Fitting a minibinder to Brucella DnrO, side chain by side chain

The surface that this binder covers on DnrO, a protein from Brucella, is mostly helical, with acidic side chains spread around a patch of nonpolar ones. The binder is an 81-residue miniprotein that meets it with helices 1 and 4.

The target sequence: MSKALFGAFLTLSLSLGASASSFAESAHEHGSSAALQELMLNNGQKWETDDALREGMAAIREALEKNLPLVHHGDMTPAAFAALATGIEQNVDIIIANCKLPEAADEQLHLILTHLLEGGREMEEEGKQTDGVVSAVKALNSYGEYFEHQGWRPLPL

The starting design: SRILDLLERIALRRRPHMETEGDLRTTDRLIEAIREEKGNEGESLAARLGRARAAAEQALRELDPDERSYVRFIIRLIDVA

Co-folded model of the target and the binder:
């Protein structure tokens, strides 16, 4: 009876299964970073914007910029995080109501807004609040990289 | 629920821009489905969002291609909720 045949079957049964499935599922759980990974330029150029989009995004940028020193120093209260999240949601609502972009640009904008709203939701979750602010800043910095907005400056992480 | 409120606002804000009666009726059915789930407070959020997602999937199949963007946004928001 050959030793090699039984050894080969043992190694095949060990290679199946849990580890490959586990890694695949872990990769798919990157929800917020997954949205920003889908961003594409418009044939190498930034997407057009309108006044409503630019105004709403500038208001969100200002709100984040005002709060970043407090976040960095650990001085944000739960109420302050909730107020920041509410302000983000309100400006997203205004953008959705008034923004008029071509379909392709609108699809790309939805990736930014999804990540931004996830960040806002995290700001109201104990243990995730600072991560929520980082997520929102990443969404805004991606907006500046992918959308035409004169005078836009990225926020520091 | 704040997520269901947001989904309703997205659909409500697109409603005035519908160019055909068919797209308007489809959007109104989606709004009503979301409103129904807002009222189902005794059920889990996951179950309520699952039914809202099914209604959004149906709306996606019915809408003219150039009016589908807001529904894809709704589905994306459900999937990350």
């Amino acid at each position: 009876m050959s030793k090699a045949l039984f050894g080969a079957f043992l190694t095949l049964s060990l290679s199946l299964g849990a580890s490959a499935s586990s890694f695949a599922e872990s990769a798919h759980e990157h929800g917020s970073s997954a949205a920003l990974q889908e961003l594409m330029l418009n044939n190498g150029q930034k997407w057009e914007t309108d006044d409503a989009l630019r105004e709403g995004m500038a208001a969100i940028r200002e709100a984040l910029e005002k709060n970043l020193p407090l976040v960095h120093h650990g001085d944000m209260t739960p109420a302050a995080f909730a107020a920041l999240a509410t302000g983000i949601e309100q400006n997203v609502d205004i953008i959705i109501a008034n923004c008029k972009l071509p379909e392709a640009a609108d699809e790309q904008l939805h990736l930014i807004l999804t990540h931004l709203l996830e960040g806002g939701r995290e700001m109201e979750e104990e243990g995730k609040q600072t991560d929520g602010v980082v997520s929102a800043v990443k969404a805004l910095n991606s907006y500046g990289e992918y959308f035409e907005h004169q005078g836009w400056r990225p926020l520091p992480l | 629920s704040r997520i269901l409120d947001l989904l309703e606002r997205i659909a409500l804000r697109r409603r005035p821009h519908m160019e055909t009666e068919g797209d308007l009726r489809t959007t109104d059915r989606l709004i009503e489905a979301i409103r129904e789930e807002k009222g189902n407070e005794g059920e889990s959020l996951a179950a309520r969002l699952g039914r809202a997602r099914a209604a959004a999937e149906q709306a996606l199949r019915e809408l003219d291609p150039d009016e589908r963007s807001y529904v894809r946004f709704i589905i994306r928001l459900i999937d990350v909720a």

At the outset, binder helix 1 brings arginines to target E89, D93 and E124, while helix 4 runs past target H110 and T114. Every structure and binding outcome here comes from computation, not experiment. Each variant is built on the best design so far and compared with it, and its changes carry forward only if it comes out ahead.

Q: Suppose G39->A and V80->A go into the binder. What happens to its binding?

A: Probably very little. Binder position 39, in helix 2, has no steady contact with the target either way. At position 80, alanine gives up valine's packing against target T114 and E118 but keeps the backbone hydrogen bond to R121, so that packing seems dispensable here. The starting design stays.

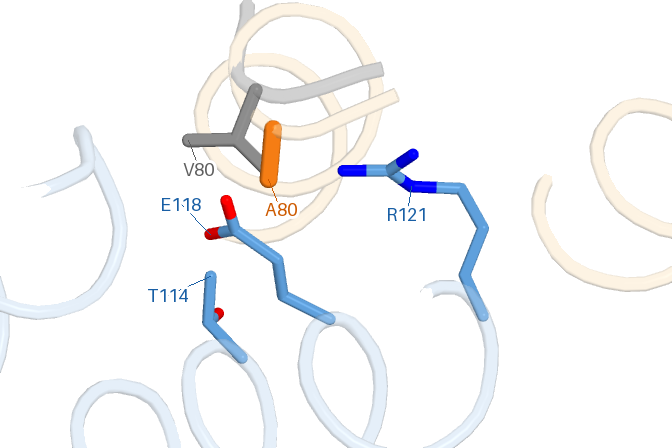
Binder V80->A beside target T114, E118 and R121, with the old side chain in gray, the new one in orange and target residues in blue. In every panel, a dashed line is a polar contact in that particular model; the text counts only contacts that most of the models share.

Q: Do R76->Y and V80->N strengthen or weaken the complex?

A: They weaken it greatly, by prediction. Binder R76 forms a salt bridge with target E38 and rests against L111. Tyrosine touches target L111 and T114 but has no charge to offer E38, while binder N80 loses hold of the target. The binder shifts, and its R72 parts from target E107. Lost charge pairing is a plausible cause.

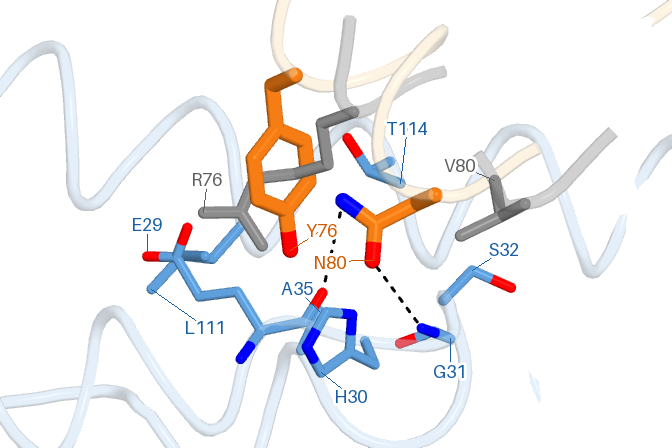
Binder R76->Y and V80->N, with target residues including S32, A35, L111 and T114.

Q: If a variant with L6->R and F73->I is built, does it beat the best design so far?

A: Probably not; it is predicted to fall far short. Binder L6 only grazes the target, and arginine there adds a salt bridge to target E89. Binder F73 lies against target I96, H110 and L113, and the shorter isoleucine no longer reaches L113. Losing the ring may cost more than the new bridge returns.

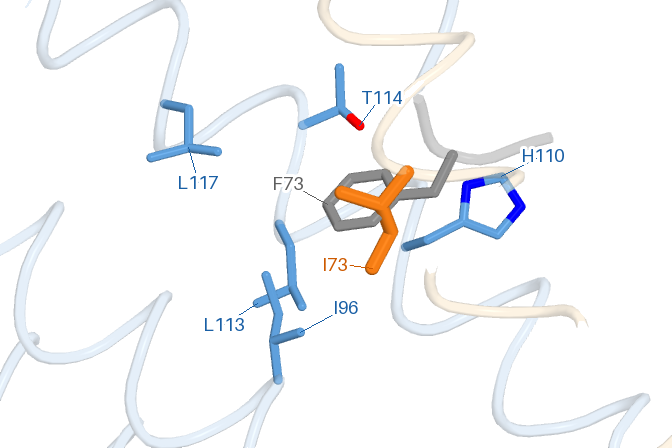
Binder F73->I among target I96, H110, L113, T114 and L117.

Q: Do S69->H and A81->Q weaken the interaction?

A: No, the modelled interaction tightens. Binder S69 hydrogen bonds to target D106, E107 and H110. Histidine keeps the bonds to D106 and E107 and packs against those residues, E103 and H110. At the binder's tail, Q81 turns a glancing contact with target R121 into a backbone hydrogen bond. Either change could be responsible, and both carry forward.

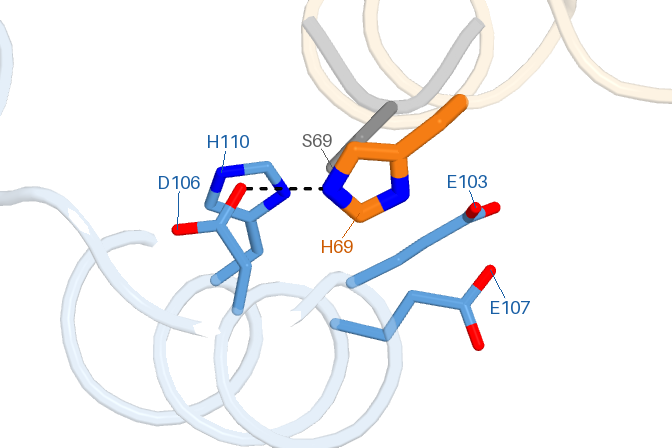
Binder S69->H beside target E103, D106, E107 and H110.

Q: Up, down or flat: binding after R2->M and F73->I?

A: Sharply down, in the prediction. Binder M2 touches target R121 but cannot replace arginine's salt bridge to E89. Binder I73 keeps only target H110, losing I96 and L113. The binder moves, and its V80 lets go of target T114 and R121. Both contacting helices suffer, so the blame cannot be divided.

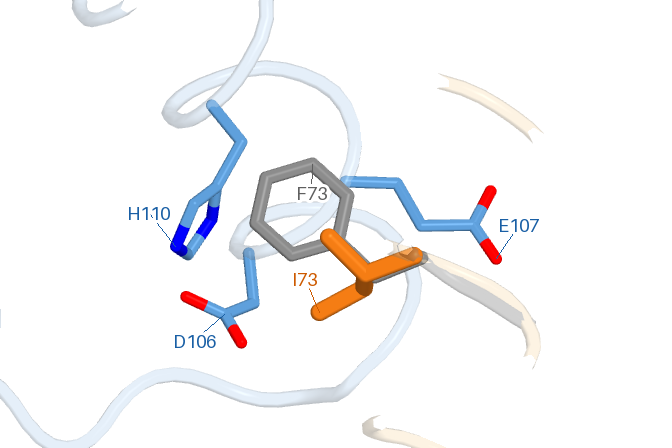
Binder F73->I near target D106, E107 and H110, with the old binder laid onto the new pose.

Q: Do F73->V and V80->K make this a better or a worse binder?

A: A much worse one, as computed. No reliable bound arrangement emerges, so the new contacts are unknown. Valine is probably too small to span target I96, H110 and L113 as the ring does, and lysine puts a long, charged chain where binder V80 meets target T114 and E118.

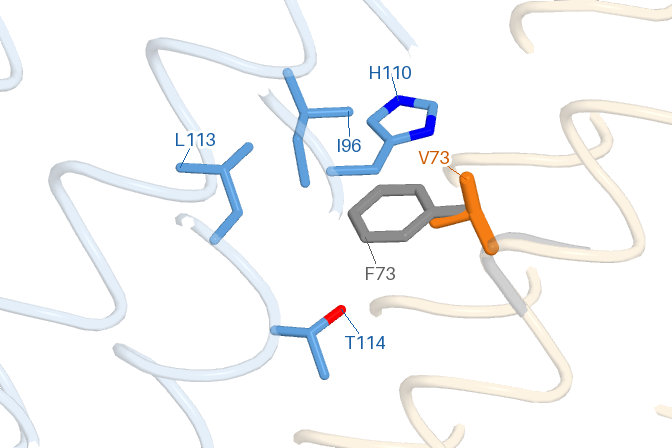
Binder F73->V laid onto the earlier design's pose, with target I96, H110, L113 and T114.

Q: Suppose the binder takes H69->M and F73->L. How does binding respond?

A: It probably weakens a great deal, and the binder's placement becomes uncertain. Methionine cannot reproduce histidine's side-chain hydrogen bonding near target D106 and E107. Leucine is nonpolar but lacks phenylalanine's flat face, which hints that shape matters beside target I96 and H110.

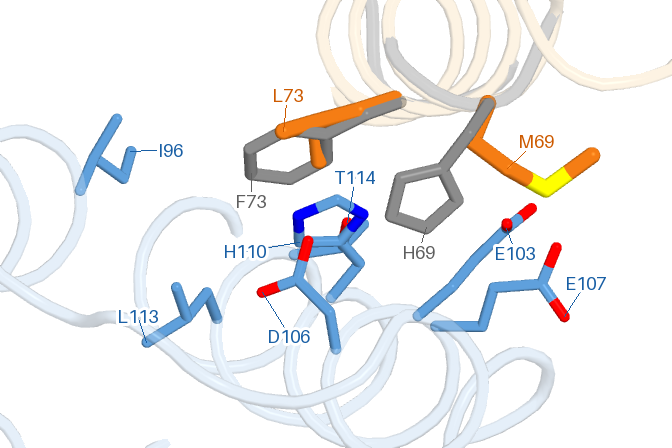
Binder H69->M and F73->L laid onto the earlier design's pose, near target I96, D106, E107, H110 and L113.

Q: Is the complex stronger or weaker with R72->V and R76->K?

A: Weaker, by prediction. Valine removes the salt bridge from binder position 72 to target E107. Binder K76 preserves the bridge to target E38 but loses the packing against L111, and binder H69 loses contacts with target D106 and H110. Keeping a positive charge at position 76 may limit the damage.

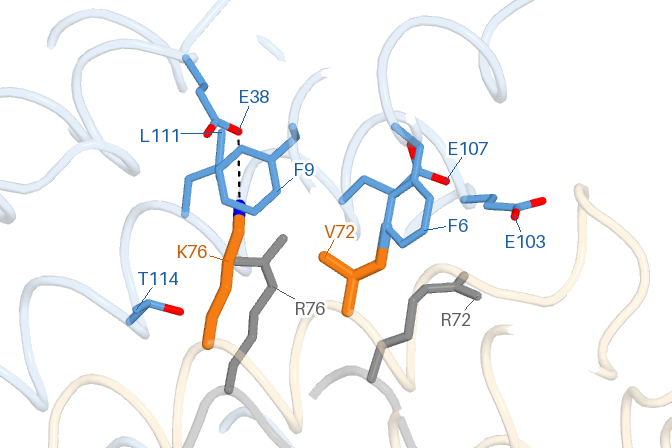
Binder R72->V and R76->K, with target residues including E38, E103, E107 and L111.

Q: Would a variant carrying R9->H and R13->D outdo the best design so far?

A: Probably not; its computed binding is far poorer, with no dependable pose. Before the changes, binder R9 pairs with target D93, and binder R13 hydrogen bonds to the target backbone at I96, A97 and C99. Histidine is shorter and mostly neutral. Aspartate cannot donate those bonds, and its negative charge may be repelled by this acidic surface.

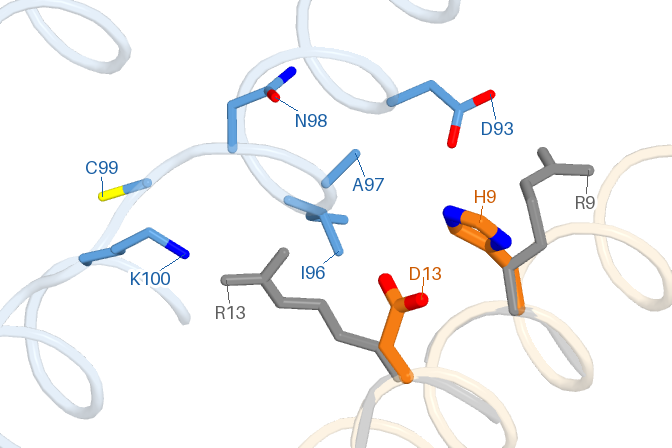
Binder R9->H and R13->D laid onto the earlier design's pose, near target D93, I96, A97 and C99.

Q: Do L6->N and R72->Y loosen the binder's hold?

A: Yes, the predicted hold is much weaker. Binder N6 settles against target I96, which leucine only brushes, but binder Y72 loses the salt bridge to target E107. The binder repositions: its R14 finds target E103, while its R2 and R9 separate from target E89 and D93. The net loss of charge pairing may explain the drop.

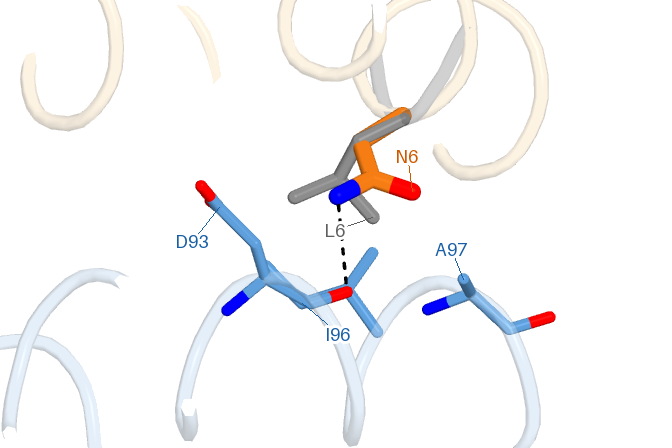
Binder L6->N near target D93, I96 and A97, with the old binder laid onto the new pose.

Q: After R13->G and H69->S, is binding up, down or flat?

A: Up, as modelled. Binder G13 barely reaches target A97, giving up arginine's packing and its bonds to the target backbone. The restored binder S69 hydrogen bonds to target D106 and H110 without histidine's packing. The pose shifts, binder R9 gains a salt bridge to target E89, and the tail loses its bonds to target R121.

These contacts do not readily explain the gain, though the new seating may help: binder F73 now also reaches target V92 and L117. Both changes carry forward, alongside Q81.

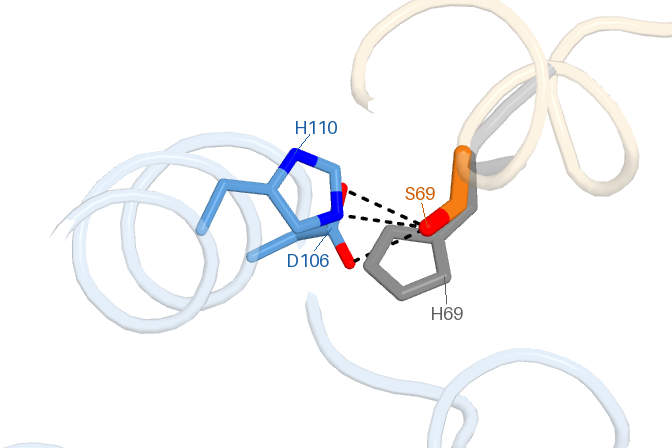
Binder H69->S beside target D106 and H110, with the old binder laid onto the new pose.

Q: Is the binder better or worse with R76->A and V80->L?

A: Far worse, the prediction says. In the current pose, binder R76 lies along target H110 and L111, and alanine is too short to reach them. Binder L80, though larger than valine, only skims target S32, T114 and E118. Helix 4 appears to lose close packing at both positions.

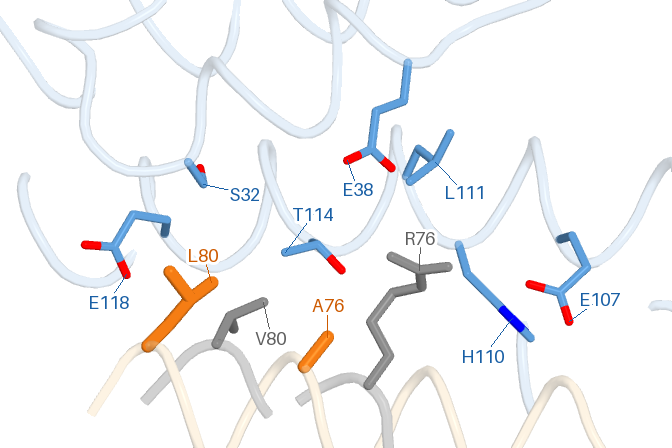
Binder R76->A and V80->L, with target residues including S32, H110, L111, T114 and E118.

Q: Suppose I10->L and L77->V are introduced. What becomes of binding?

A: It likely stays about the same. Binder L10 sits more firmly on target I96 than isoleucine does, while binder V77 retains only a trace of leucine's contact with target L117. The effects may cancel, or both may be small. Neither change is kept.

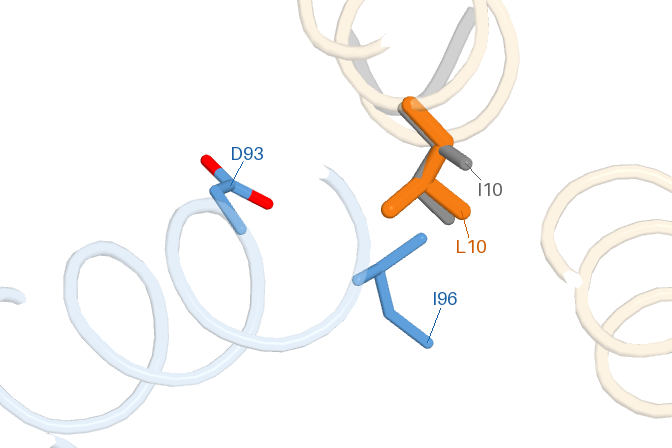
Binder I10->L beside target D93 and I96.

Q: Do R72->D and F73->D firm up the complex or weaken it?

A: They are predicted to weaken it severely, leaving no trustworthy pose. Binder R72 leans on target E103 and pairs with D106, while binder F73 covers target V92, I96, H110, L113 and L117. Aspartate would probably meet repulsion at the first site and pay to bury its charge at the second.

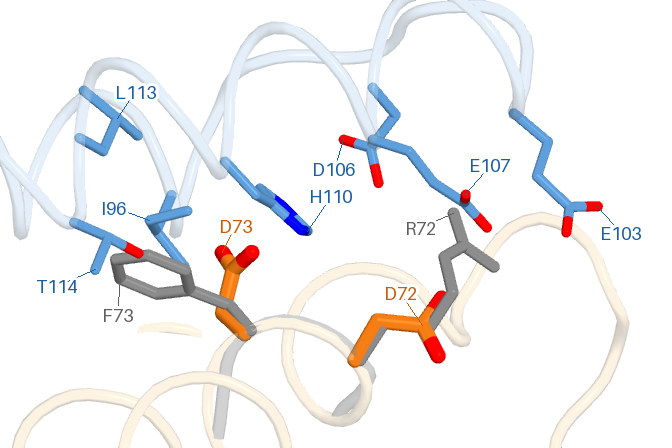
Binder R72->D and F73->D laid onto the earlier design's pose, near target I96, E103, D106, H110 and L113.

Q: Assuming a variant with L6->I and H17->S is made, does it bind better than the best design so far?

A: Probably not; the two are computed to be about even. Binder position 6 trades faint contacts with target D93 and L117 for faint ones with E89 and L117. Binder S17 still brushes target A97 but no longer N98. Both positions look peripheral, and the changes are left behind.

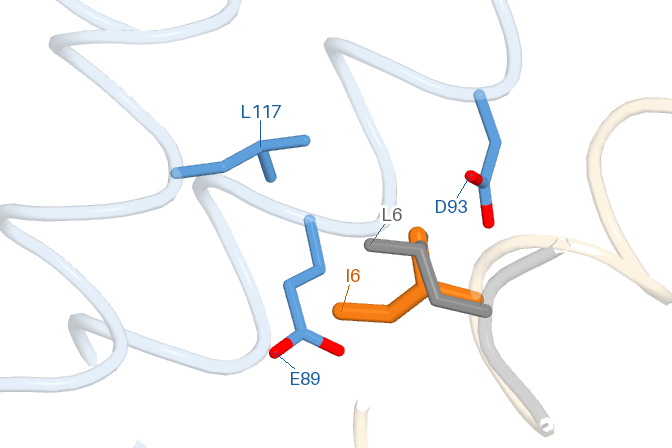
Binder L6->I beside target E89, D93 and L117.

Q: Does the interaction weaken with R72->K and F73->Q?

A: Yes, by a large predicted margin. Binder K72 swaps arginine's bridge to target D106 for bridges to E103 and E107. Binder Q73 hydrogen bonds to target H110 and T114 but abandons V92, I96, L113 and L117, and binder S69 loses its bond to target H110. New polar contacts apparently cannot make up for leaving the nonpolar patch.

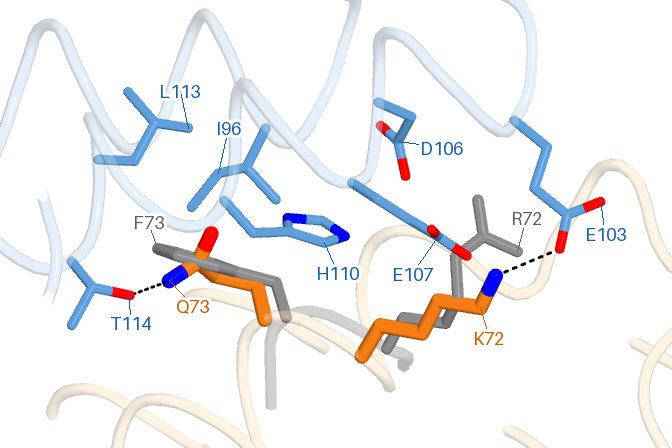
Binder R72->K and F73->Q, with target residues including I96, E103, E107, H110 and T114.

Q: Up, down or flat: where does binding go with F73->L and R76->D?

A: A long way down, as computed. Binder L73 holds on to target I96 and H110 but misses V92, L113 and L117. Binder D76 scarcely meets target H110 and T114, loses L111, and brings negative charge to an acidic surface. Both changes plausibly contribute.

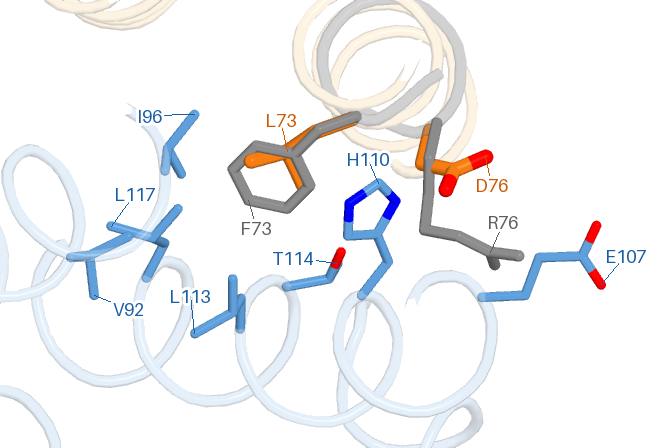
Binder F73->L and R76->D, with target residues including V92, I96, H110, L111, L113 and L117.

Q: Would F73->V and V80->Q give a better or a worse binder?

A: A far worse one is expected, and it cannot be placed on the target with confidence. Valine at binder position 73 likely leaves much of the patch around target I96 and L113 uncovered. Glutamine at position 80 may also disturb the packing against target T114.

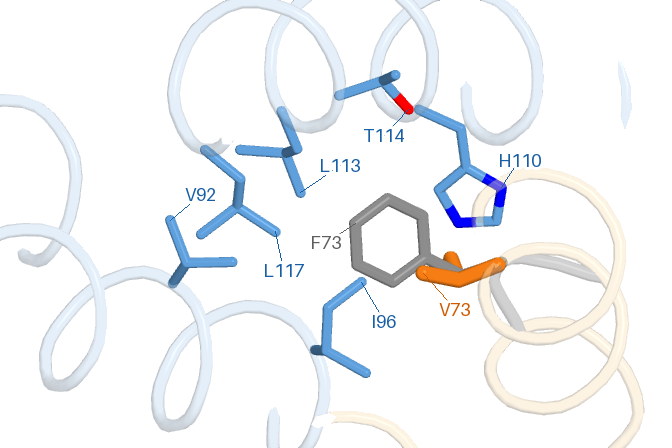
Binder F73->V laid onto the earlier design's pose, near target V92, I96, H110, L113 and L117.

The best design overall is the variant made by R13->G and H69->S: SRILDLLERIALGRRPHMETEGDLRTTDRLIEAIREEKGNEGESLAARLGRARAAAEQALRELDPDERSYVRFIIRLIDVQ

Because position 69 returns to serine, it differs from the start only by R13->G and A81->Q. It is predicted to bind far better than the start, with a confidently modelled interface, although neither change is tested alone.

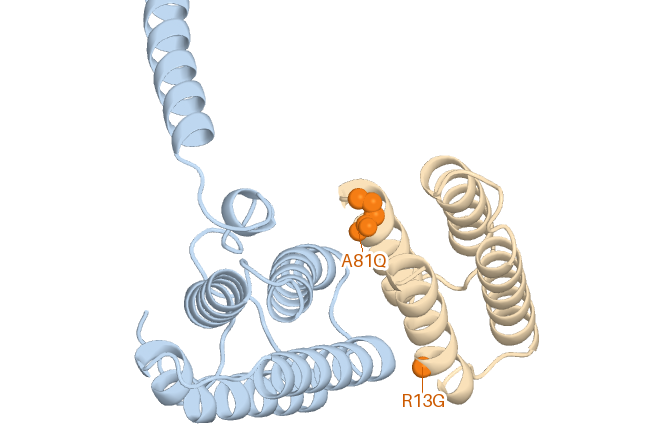
The whole final complex, with the target in pale blue, the binder in pale orange and the side chains that differ from the start as orange spheres.

So what does DnrO want from a binder? The predictions most consistently favor phenylalanine at binder position 73, spread over target V92, I96, H110, L113 and L117. Every variant with a smaller nonpolar or a polar residue there fares far worse. Each also carries a second change, so the case rests on the repeated pattern.

Around that ring, the predictions favor long, positive side chains. Binder R2 pairs with target E89 and E124, binder R9 with target E89 and D93, and binder R72 with target D106, while binder R76 lies along target H110 and L111. Position 69 seems to suit a hydrogen-bonding residue, serine or histidine, facing target D106. Binder L77 and V80 add modest nonpolar contacts with target L117 and T114, and each can shrink in a variant that comes out even. The binder also appears to tolerate mild changes at positions 6, 10, 17 and 39, and it needs no arginine at 13.

The changes to avoid, on these predictions, are removing the ring at 73, shortening or neutralizing the arginines at 2, 9, 72 and 76, and pointing acidic side chains at this already acidic face.